Designing a minibinder for a HAD phosphoserine phosphatase-like hydrolase

The surface covered by the starting binder was largely helical and hydrophobic, with lysine, histidine and serine side chains along its edge. It belonged to a family IB HAD phosphoserine phosphatase-like hydrolase from the Terrabacteria group, possibly one domain of the full protein. All structures here were computed, and every effect on binding was a judgment drawn from a predicted interface, never a measurement.

The target sequence: MNVYDWDDTIYRGDSTVGFVKYLWLHRPKTLINLPRTIWFGLLYVLHIVPKLTFKSNLYRMFRYVDDMEKVVEDYTSSYLDHVKNWYKEAQKEDDVVISASPEFLIQAFCKKVGIKTCMASVVDMHTGEYSGLNCHGEEKVRRYREVFNDTKIENFYSDSYSDTPLARIAENAYLVKGDNLLPWDKK

The starting binder, 94 residues long: MSREERLKKFRKVIRKFKKSPGDSDVKIEIKKLLKEVREEARKKYRKLMRIRKKSKKNKDNKDKYKKEMIEIIMEMIELVFMALDLRDQLKEMK

Modelled complex:
């Protein structure tokens, strides 16, 4: 089976950043969280708090969305054209997506694309709270093995060498740059 | 550095990173830009707090101060996303 990252791999761009901007525009009540976002953003830029602390405080904006299921449906429908053509051509029924982005959002995209197995960071879509670890680096390996045990990854695709732990357990790994597939050169 | 100069430099660094992700000169450029982003974020936050204080004291100019605060907030959001990207690039180069 083949395993993929989502953002900048299958999906052109960052789907979570796009979602945040979509909420600011289409659900302006989410702007109530903006002072918190600015404060923790400053603390992040200054190396006082880690990325996860900033992201969890950013995602508290979800508490101001009364119709989150509808918003996620509308957003993912509107941005399906960001799915790259090379992936549509390569798609198999047993494809797996593993992403650091909020799982509720990536699962909604995967459902529309026909990807049955999607693992990502478990973020409550109504509160923005993480329940578990950021699905990143070694945590991607743990999440993969929790579901698939020692099943061999045939091909692994990601735009980032931060995914090298998962690439190591694949028979083949490819670095995605735009629409190009390059060899995975990091061990 | 002006906002436009910062954005132009950021785009240039992104292009260089995509072309040569192992280049030590690109790593130095990213670190320099990240330092500038941190310094600018401090300045913008201090200015935002000063304008908020002035807005509370002088209600006759409320629309002017609101416009200035929104502009600073948008710039701060840009700086945060810039830092997210630059720090990710640095992490990949290690």
């Amino acid at each position: 089976m083949n395993v993929y990252d989502w953002d900048d791999t299958i999906y052109r761009g960052d789907s979570t950043v796009g979602f945040v901007k979509y909420l600011w525009l289409h659900r302006p009540k989410t702007l109530i969280n903006l002072p918190r976002t600015i404060w923790f953003g400053l603390l992040y830029v200054l190396h006082i708090v880690p990325k996860l602390t900033f992201k969890s405080n950013l995602y508290r904006m979800f508490r101001y969305v009364d119709d989150m299921e509808k918003v996620v449906e509308d957003y993912t429908s509107s941005y399906l054209d960001h799915v790259k053509n090379w992936y549509k051509e390569a798609q198999k029924e047993d494809d797996v997506v593993i992403s650091a982005s909020p799982e509720f959002l990536i699962q909604a995209f995967c459902k529309k694309v026909g990807i049955k197995t999607c693992m990502a960071s478990v973020v409550d879509m109504h509160t923005g709270e993480y329940s578990g670890l950021n699905c990143h680096g070694e945590e991607k390996v743990r999440r993969y093995r929790e579901v698939f045990n020692d099943t061999k990854i045939e091909n692994f695709y990601s735009d980032s060498y931060s995914d090298t732990p998962l690439a190591r357990i694949a028979e083949n790994a490819y670095l995605v740059k735009g629409d190009n597939l390059l060899p995975w050169d990091k061990k | 550095m002006s906002r436009e100069e910062r954005l132009k430099k950021f785009r240039k660094v992104i292009r260089k990173f995509k072309k040569s992700p192992g280049d030590s000169d690109v790593k130095i450029e990213i670190k320099k830009l990240l330092k500038e982003v941190r310094e600018e974020a401090r300045k913008k936050y201090r200015k935002l707090m000063r304008i908020r204080k002035k807005s509370k004291k002088n209600k006759d100019n409320k629309d002017k101060y609101k416009k200035e605060m929104i502009e600073i907030i948008m710039e701060m959001i840009e700086l945060v996303f810039m830092a997210l990207d630059l720090r990710d690039q640095l992490k990949e180069m290690k």

The binder met the target with its second and third helices. Each variant was built on the current lead, initially this starting design, and compared with it.

1. The variant with histidine in place of Arg38 and methionine in place of Arg42 showed far poorer predicted binding. In the current lead, both arginines reached from the binder's second helix to the target's Leu46, and Arg38 also touched Val45 and His47. The variant could not be placed reliably on the target. Lost reach or lost charge may have mattered, but neither replacement could be blamed individually.

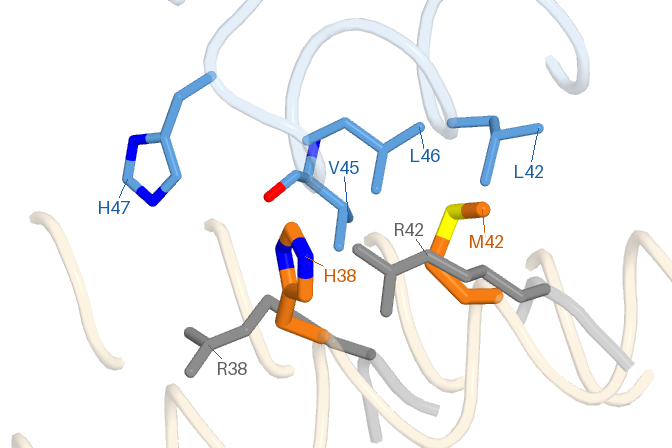
Histidine in place of Arg38 and methionine in place of Arg42 near the target's Leu42, Val45, Leu46 and His47, with old side chains gray, new ones orange and target residues blue. Only one of the repeated predictions is pictured each time, with dashes for its possible hydrogen bonds; the text follows the consensus of the predictions, so the two can differ.

2. With glutamine in place of Tyr45 and leucine in place of Phe81, the complex was predicted to form much less readily. Tyr45 had lain against the target's Ile38, Trp39 and Leu42, and Phe81, on the third helix, against its Val17. No dependable binding arrangement emerged. Removing aromatic rings from two hydrophobic patches at once plausibly cost too much packing, though their shares were unknown.

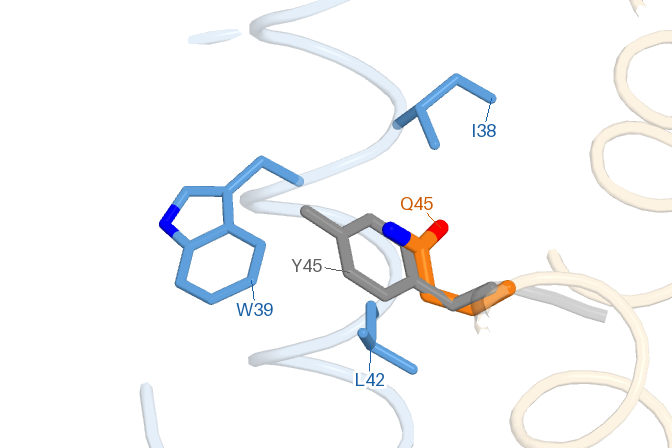
Glutamine in place of Tyr45 near the target's Ile38, Trp39 and Leu42, with the variant overlaid on the earlier pose.

3. Alanine in place of Ile73, with methionine in place of Leu84, brought a gain in predicted affinity. Both third-helix positions kept their target partners: Leu34 and Ile38 for the alanine, and Tyr44, Lys51 and Phe54 for the methionine. Meanwhile the binder's first helix joined in, with Arg15, Phe17 and Lys18 touching the target's Lys177, Tyr161 and Leu175 respectively, although Glu92 lost its hydrogen bond to the target's Ser160. A smaller side chain and a more flexible one may together have let the binder settle better. Both were carried forward in the new lead.

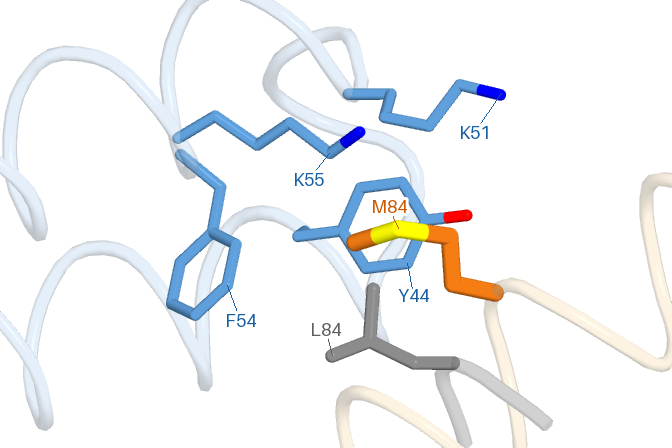
Methionine in place of Leu84 among the target's Tyr44, Lys51, Phe54 and Lys55.

4. The variant with asparagine in place of Lys18 and phenylalanine in place of Glu92 showed essentially unchanged predicted binding. Lys18 had hydrogen-bonded to the backbone of the target's Asp159 and Val176, whereas the shorter asparagine only grazed that region. Near the end of the third helix, the phenylalanine exchanged Glu92's contacts with the target's Tyr161, Ser162 and Lys186 for one with Lys187. Either these contacts counted for little or the changes offset each other. Neither replacement was kept.

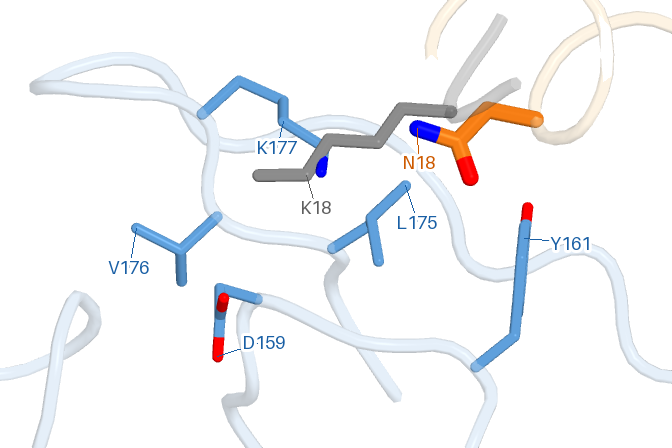
Asparagine in place of Lys18 near the target's Asp159, Tyr161, Leu175, Val176 and Lys177.

5. Given methionine in place of Glu68 and alanine in place of Glu92, the binder was expected to form its complex about as readily as before. Position 68 had no consistent target partner in either form. Ala92 still touched the target's Tyr161 and Ser162, and its backbone still hydrogen-bonded to Lys186, suggesting that the glutamate's charge was dispensable. The current lead stood.

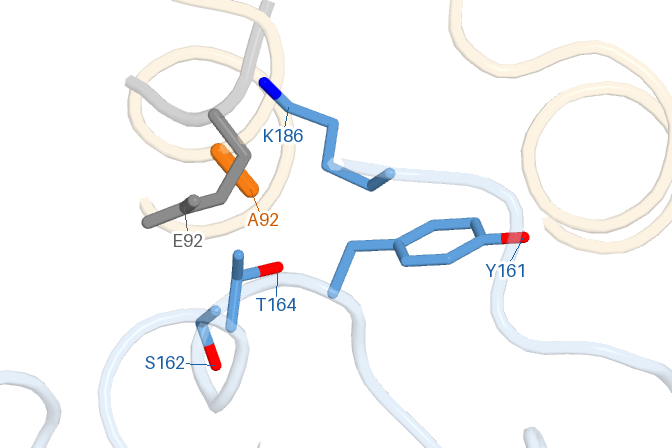
Alanine in place of Glu92 near the target's Tyr161, Ser162, Thr164 and Lys186.

6. Phenylalanine in place of Leu48 yielded a predicted affinity gain. From the second helix, the leucine had reached only the target's Ile38, while the ring also covered Leu34 and Pro35. The binder's Arg52 and Lys66 picked up the target's Pro35 and Leu31, and a few contacts elsewhere lapsed. The likeliest explanation was that a broader nonpolar side chain buried more of this hydrophobic patch. This variant became the current lead.

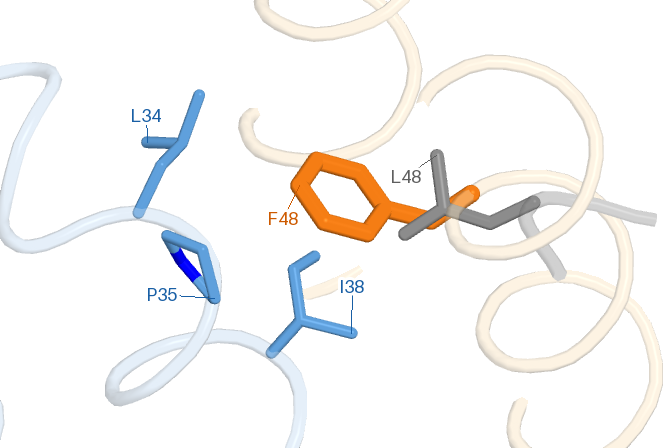
Phenylalanine in place of Leu48 beside the target's Leu34, Pro35 and Ile38.

7. The variant with tryptophan in place of Arg38 and threonine in place of Met84 showed much weaker modelled binding. The tryptophan sat against the target's Gly41 and Leu42 instead of Val45 and Leu46. The short, polar threonine kept the target's Tyr44 and Phe54 but missed Lys51 and Lys55, which methionine had reached. The whole binder shifted, and first-helix contacts were lost. Either a bulky ring or an underfilled site could have upset the fit, and the pair was dropped.

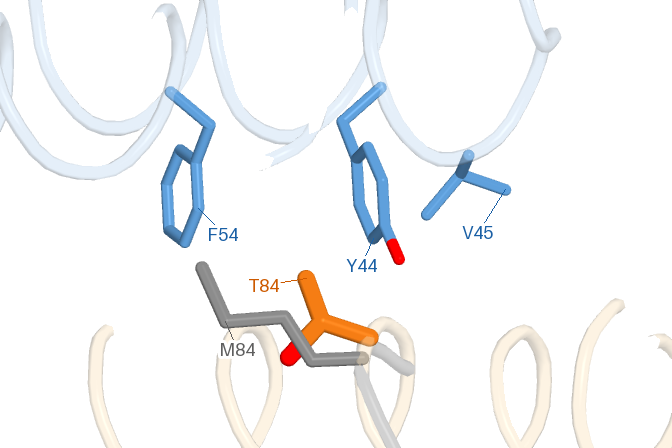
Threonine in place of Met84 near the target's Tyr44, Val45 and Phe54, with the old binder overlaid on the new pose.

8. With phenylalanine in place of Tyr45 and alanine in place of Glu92, the complex was predicted to form about as readily. The new ring covered the target's Ile38, Trp39 and Leu42 just as tyrosine had, so the hydroxyl appeared unnecessary. Ala92 lost the target's Ser162 but held Tyr161 and the backbone hydrogen bond to Lys186. Neither replacement was adopted.

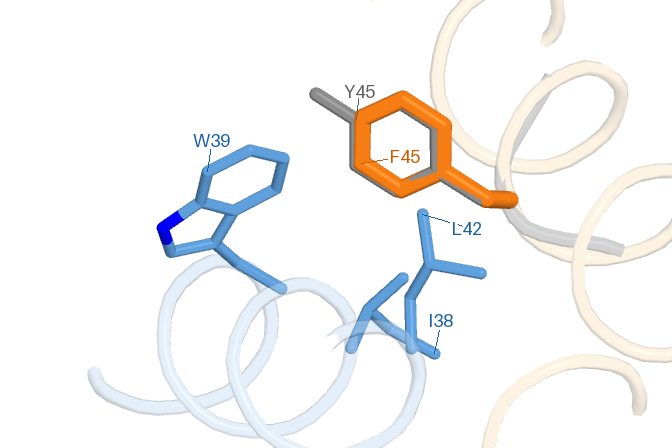
Phenylalanine in place of Tyr45 beside the target's Ile38, Trp39 and Leu42.

9. Glutamate in place of Gln89 left predicted affinity level. Neither side chain made lasting contact with the target from this third-helix position, so the added charge presumably had no partner. The glutamine stayed.

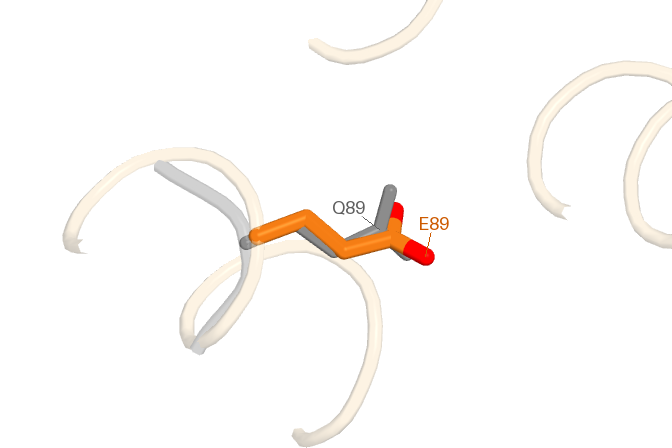
Glutamate in place of Gln89, with no target residue close enough to draw.

10. The variant with threonine in place of Tyr45 and tyrosine in place of Phe48 showed similar predicted binding and was set aside. Threonine lost the target's Trp39 but kept Ile38 and Leu42, and Tyr48 preserved the contacts with the target's Leu34, Pro35 and Ile38. In this setting, then, position 45 needed no ring. That cast some suspicion on the loss of Phe81 in variant 2, although glutamine and the different background remained possible causes.

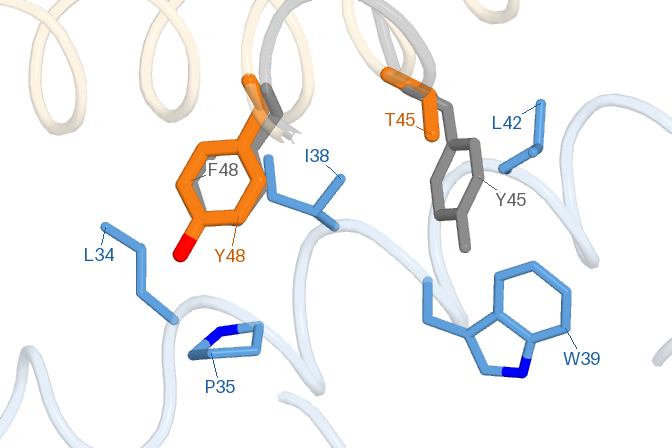
Threonine in place of Tyr45 and tyrosine in place of Phe48 along the target's Leu34, Pro35, Ile38, Trp39 and Leu42.

11. With phenylalanine in place of Met76, the complex was expected to form about as readily as the current lead's. Both side chains reached from the third helix to the target's Ile38, Gly41 and Leu42, so the ring apparently found nothing new to cover. Elsewhere some contacts came and went, including a new salt bridge between the binder's Glu78 and the target's Lys21, without net benefit. The methionine remained.

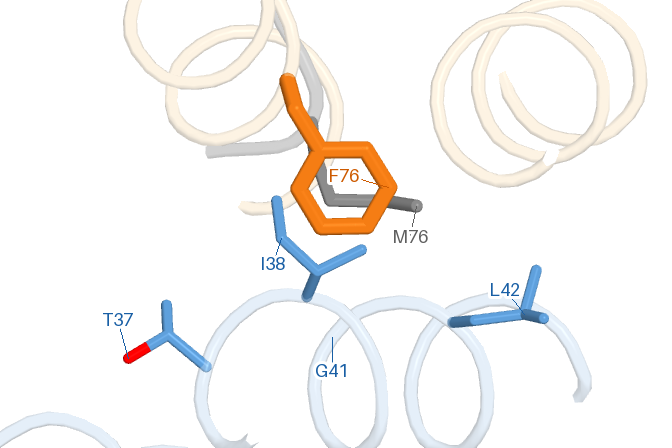
Phenylalanine in place of Met76 near the target's Thr37, Ile38, Gly41 and Leu42.

12. Glutamine in place of Arg42, with valine in place of Ile77, gave roughly equal predicted affinity. The glutamine held the target's Leu46 and added Leu42, suggesting that position 42 needed no positive charge. The smaller valine, on the third helix, kept the target's Val17 but lost Trp24 and Leu58. That loss was either cheap or compensated, and the current lead was retained.

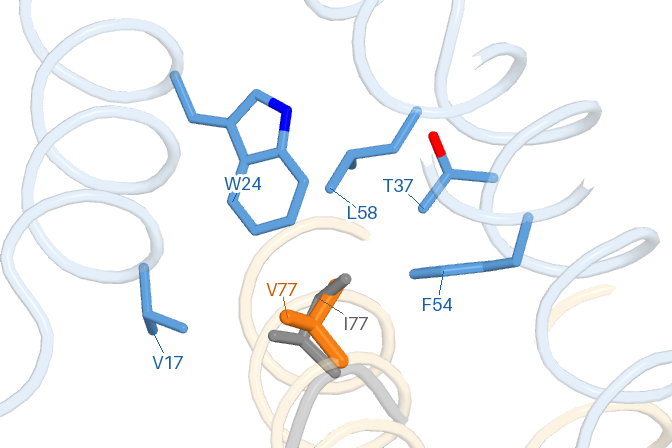
Valine in place of Ile77 near the target's Val17, Trp24, Thr37, Phe54 and Leu58.

13. The variant with threonine in place of Ile72 showed about the same computed binding. Both residues merely brushed the target's Ile38, which the binder's neighboring Ala73 now touched. So marginal a position seemed indifferent to polarity, and the replacement was not kept.

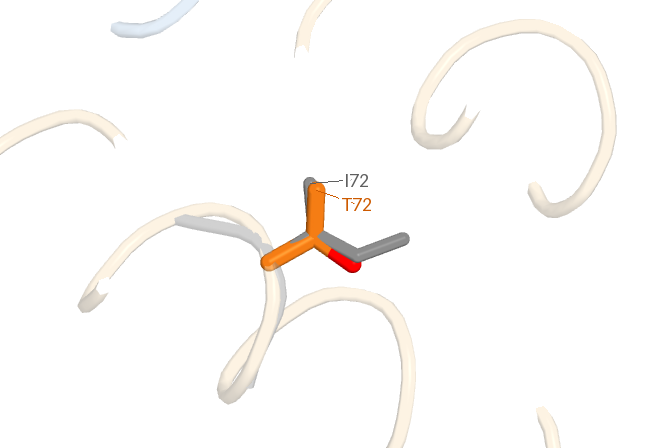
Threonine in place of Ile72, with no target residue near enough to show.

14. With threonine in place of Asp88, the complex was again predicted to form about as readily. This third-helix aspartate had made a salt bridge with the target's Lys51 and touched Ser162, and threonine kept only the serine contact. Ion pairs at an interface's edge compete with water, which may explain why the loss hardly registered. The aspartate stayed.

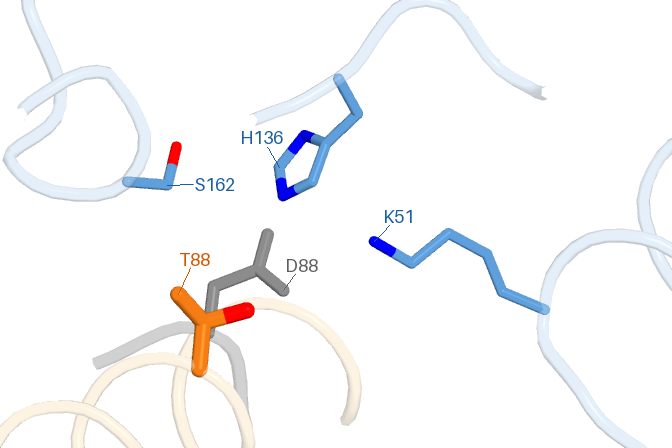
Threonine in place of Asp88 near the target's Lys51, His136 and Ser162.

15. Isoleucine in place of Pro21 produced no clear change in predicted affinity and was not adopted. The proline, in the loop after the first helix, had rested on the target's Tyr161, while isoleucine found no stable partner. The binder's Phe17 and Lys18 also lost contacts with the target's Tyr161, Asp159 and Leu175. As in variant 4, this region seemed to contribute little.

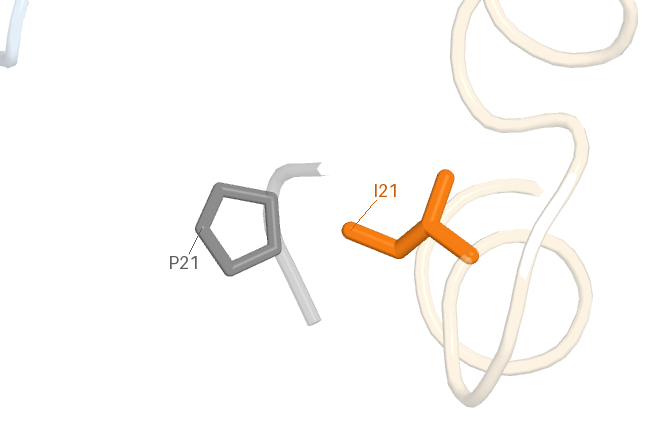
Isoleucine in place of Pro21, with the old binder overlaid on the new pose and no target residue close enough to draw.

The best design overall was variant 6, carrying alanine in place of Ile73, methionine in place of Leu84 and phenylalanine in place of Leu48. It was predicted to bind better than the starting design, through a confidently modelled interface.

Its sequence: MSREERLKKFRKVIRKFKKSPGDSDVKIEIKKLLKEVREEARKKYRKFMRIRKKSKKNKDNKDKYKKEMIEIAMEMIELVFMAMDLRDQLKEMK

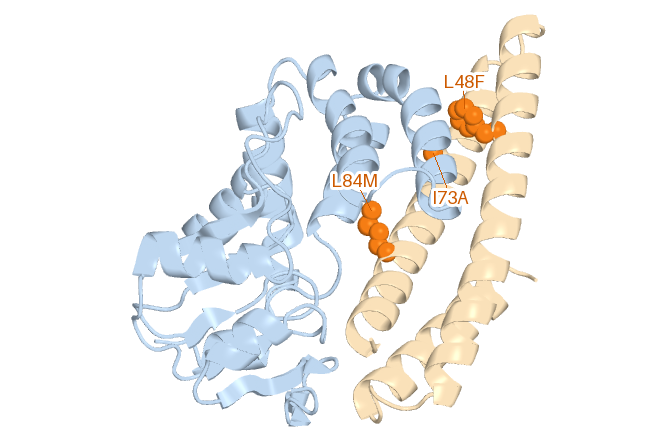
The final complex, with the target pale blue, the binder pale orange and side chains that differ from the start as orange spheres.

What the predictions favored against this target was nonpolar coverage of its helices by the binder's second and third helices. The clearest preference was an aromatic ring at binder position 48, over the target's Leu34, Pro35 and Ile38. They also favored, as a pair, a small residue at binder position 73 and a long, flexible, nonpolar one at 84, against the target's Tyr44, Phe54 and neighboring lysines. Binder positions 45, 76 and 77 filled out the hydrophobic contact and tolerated some variation in size, while Val80 and Arg87, the latter hydrogen-bonding to the target's His47, went untested.

The predictions argued against disturbing the binder's Arg38 or Phe81, or putting a short polar residue at 84, since each change accompanied a large loss, though always alongside another replacement. They offered no reward for the changes tried at the binder's peripheral positions 18, 21, 68, 72, 88, 89 and 92, where even hydrogen bonds and a salt bridge could go at little apparent cost.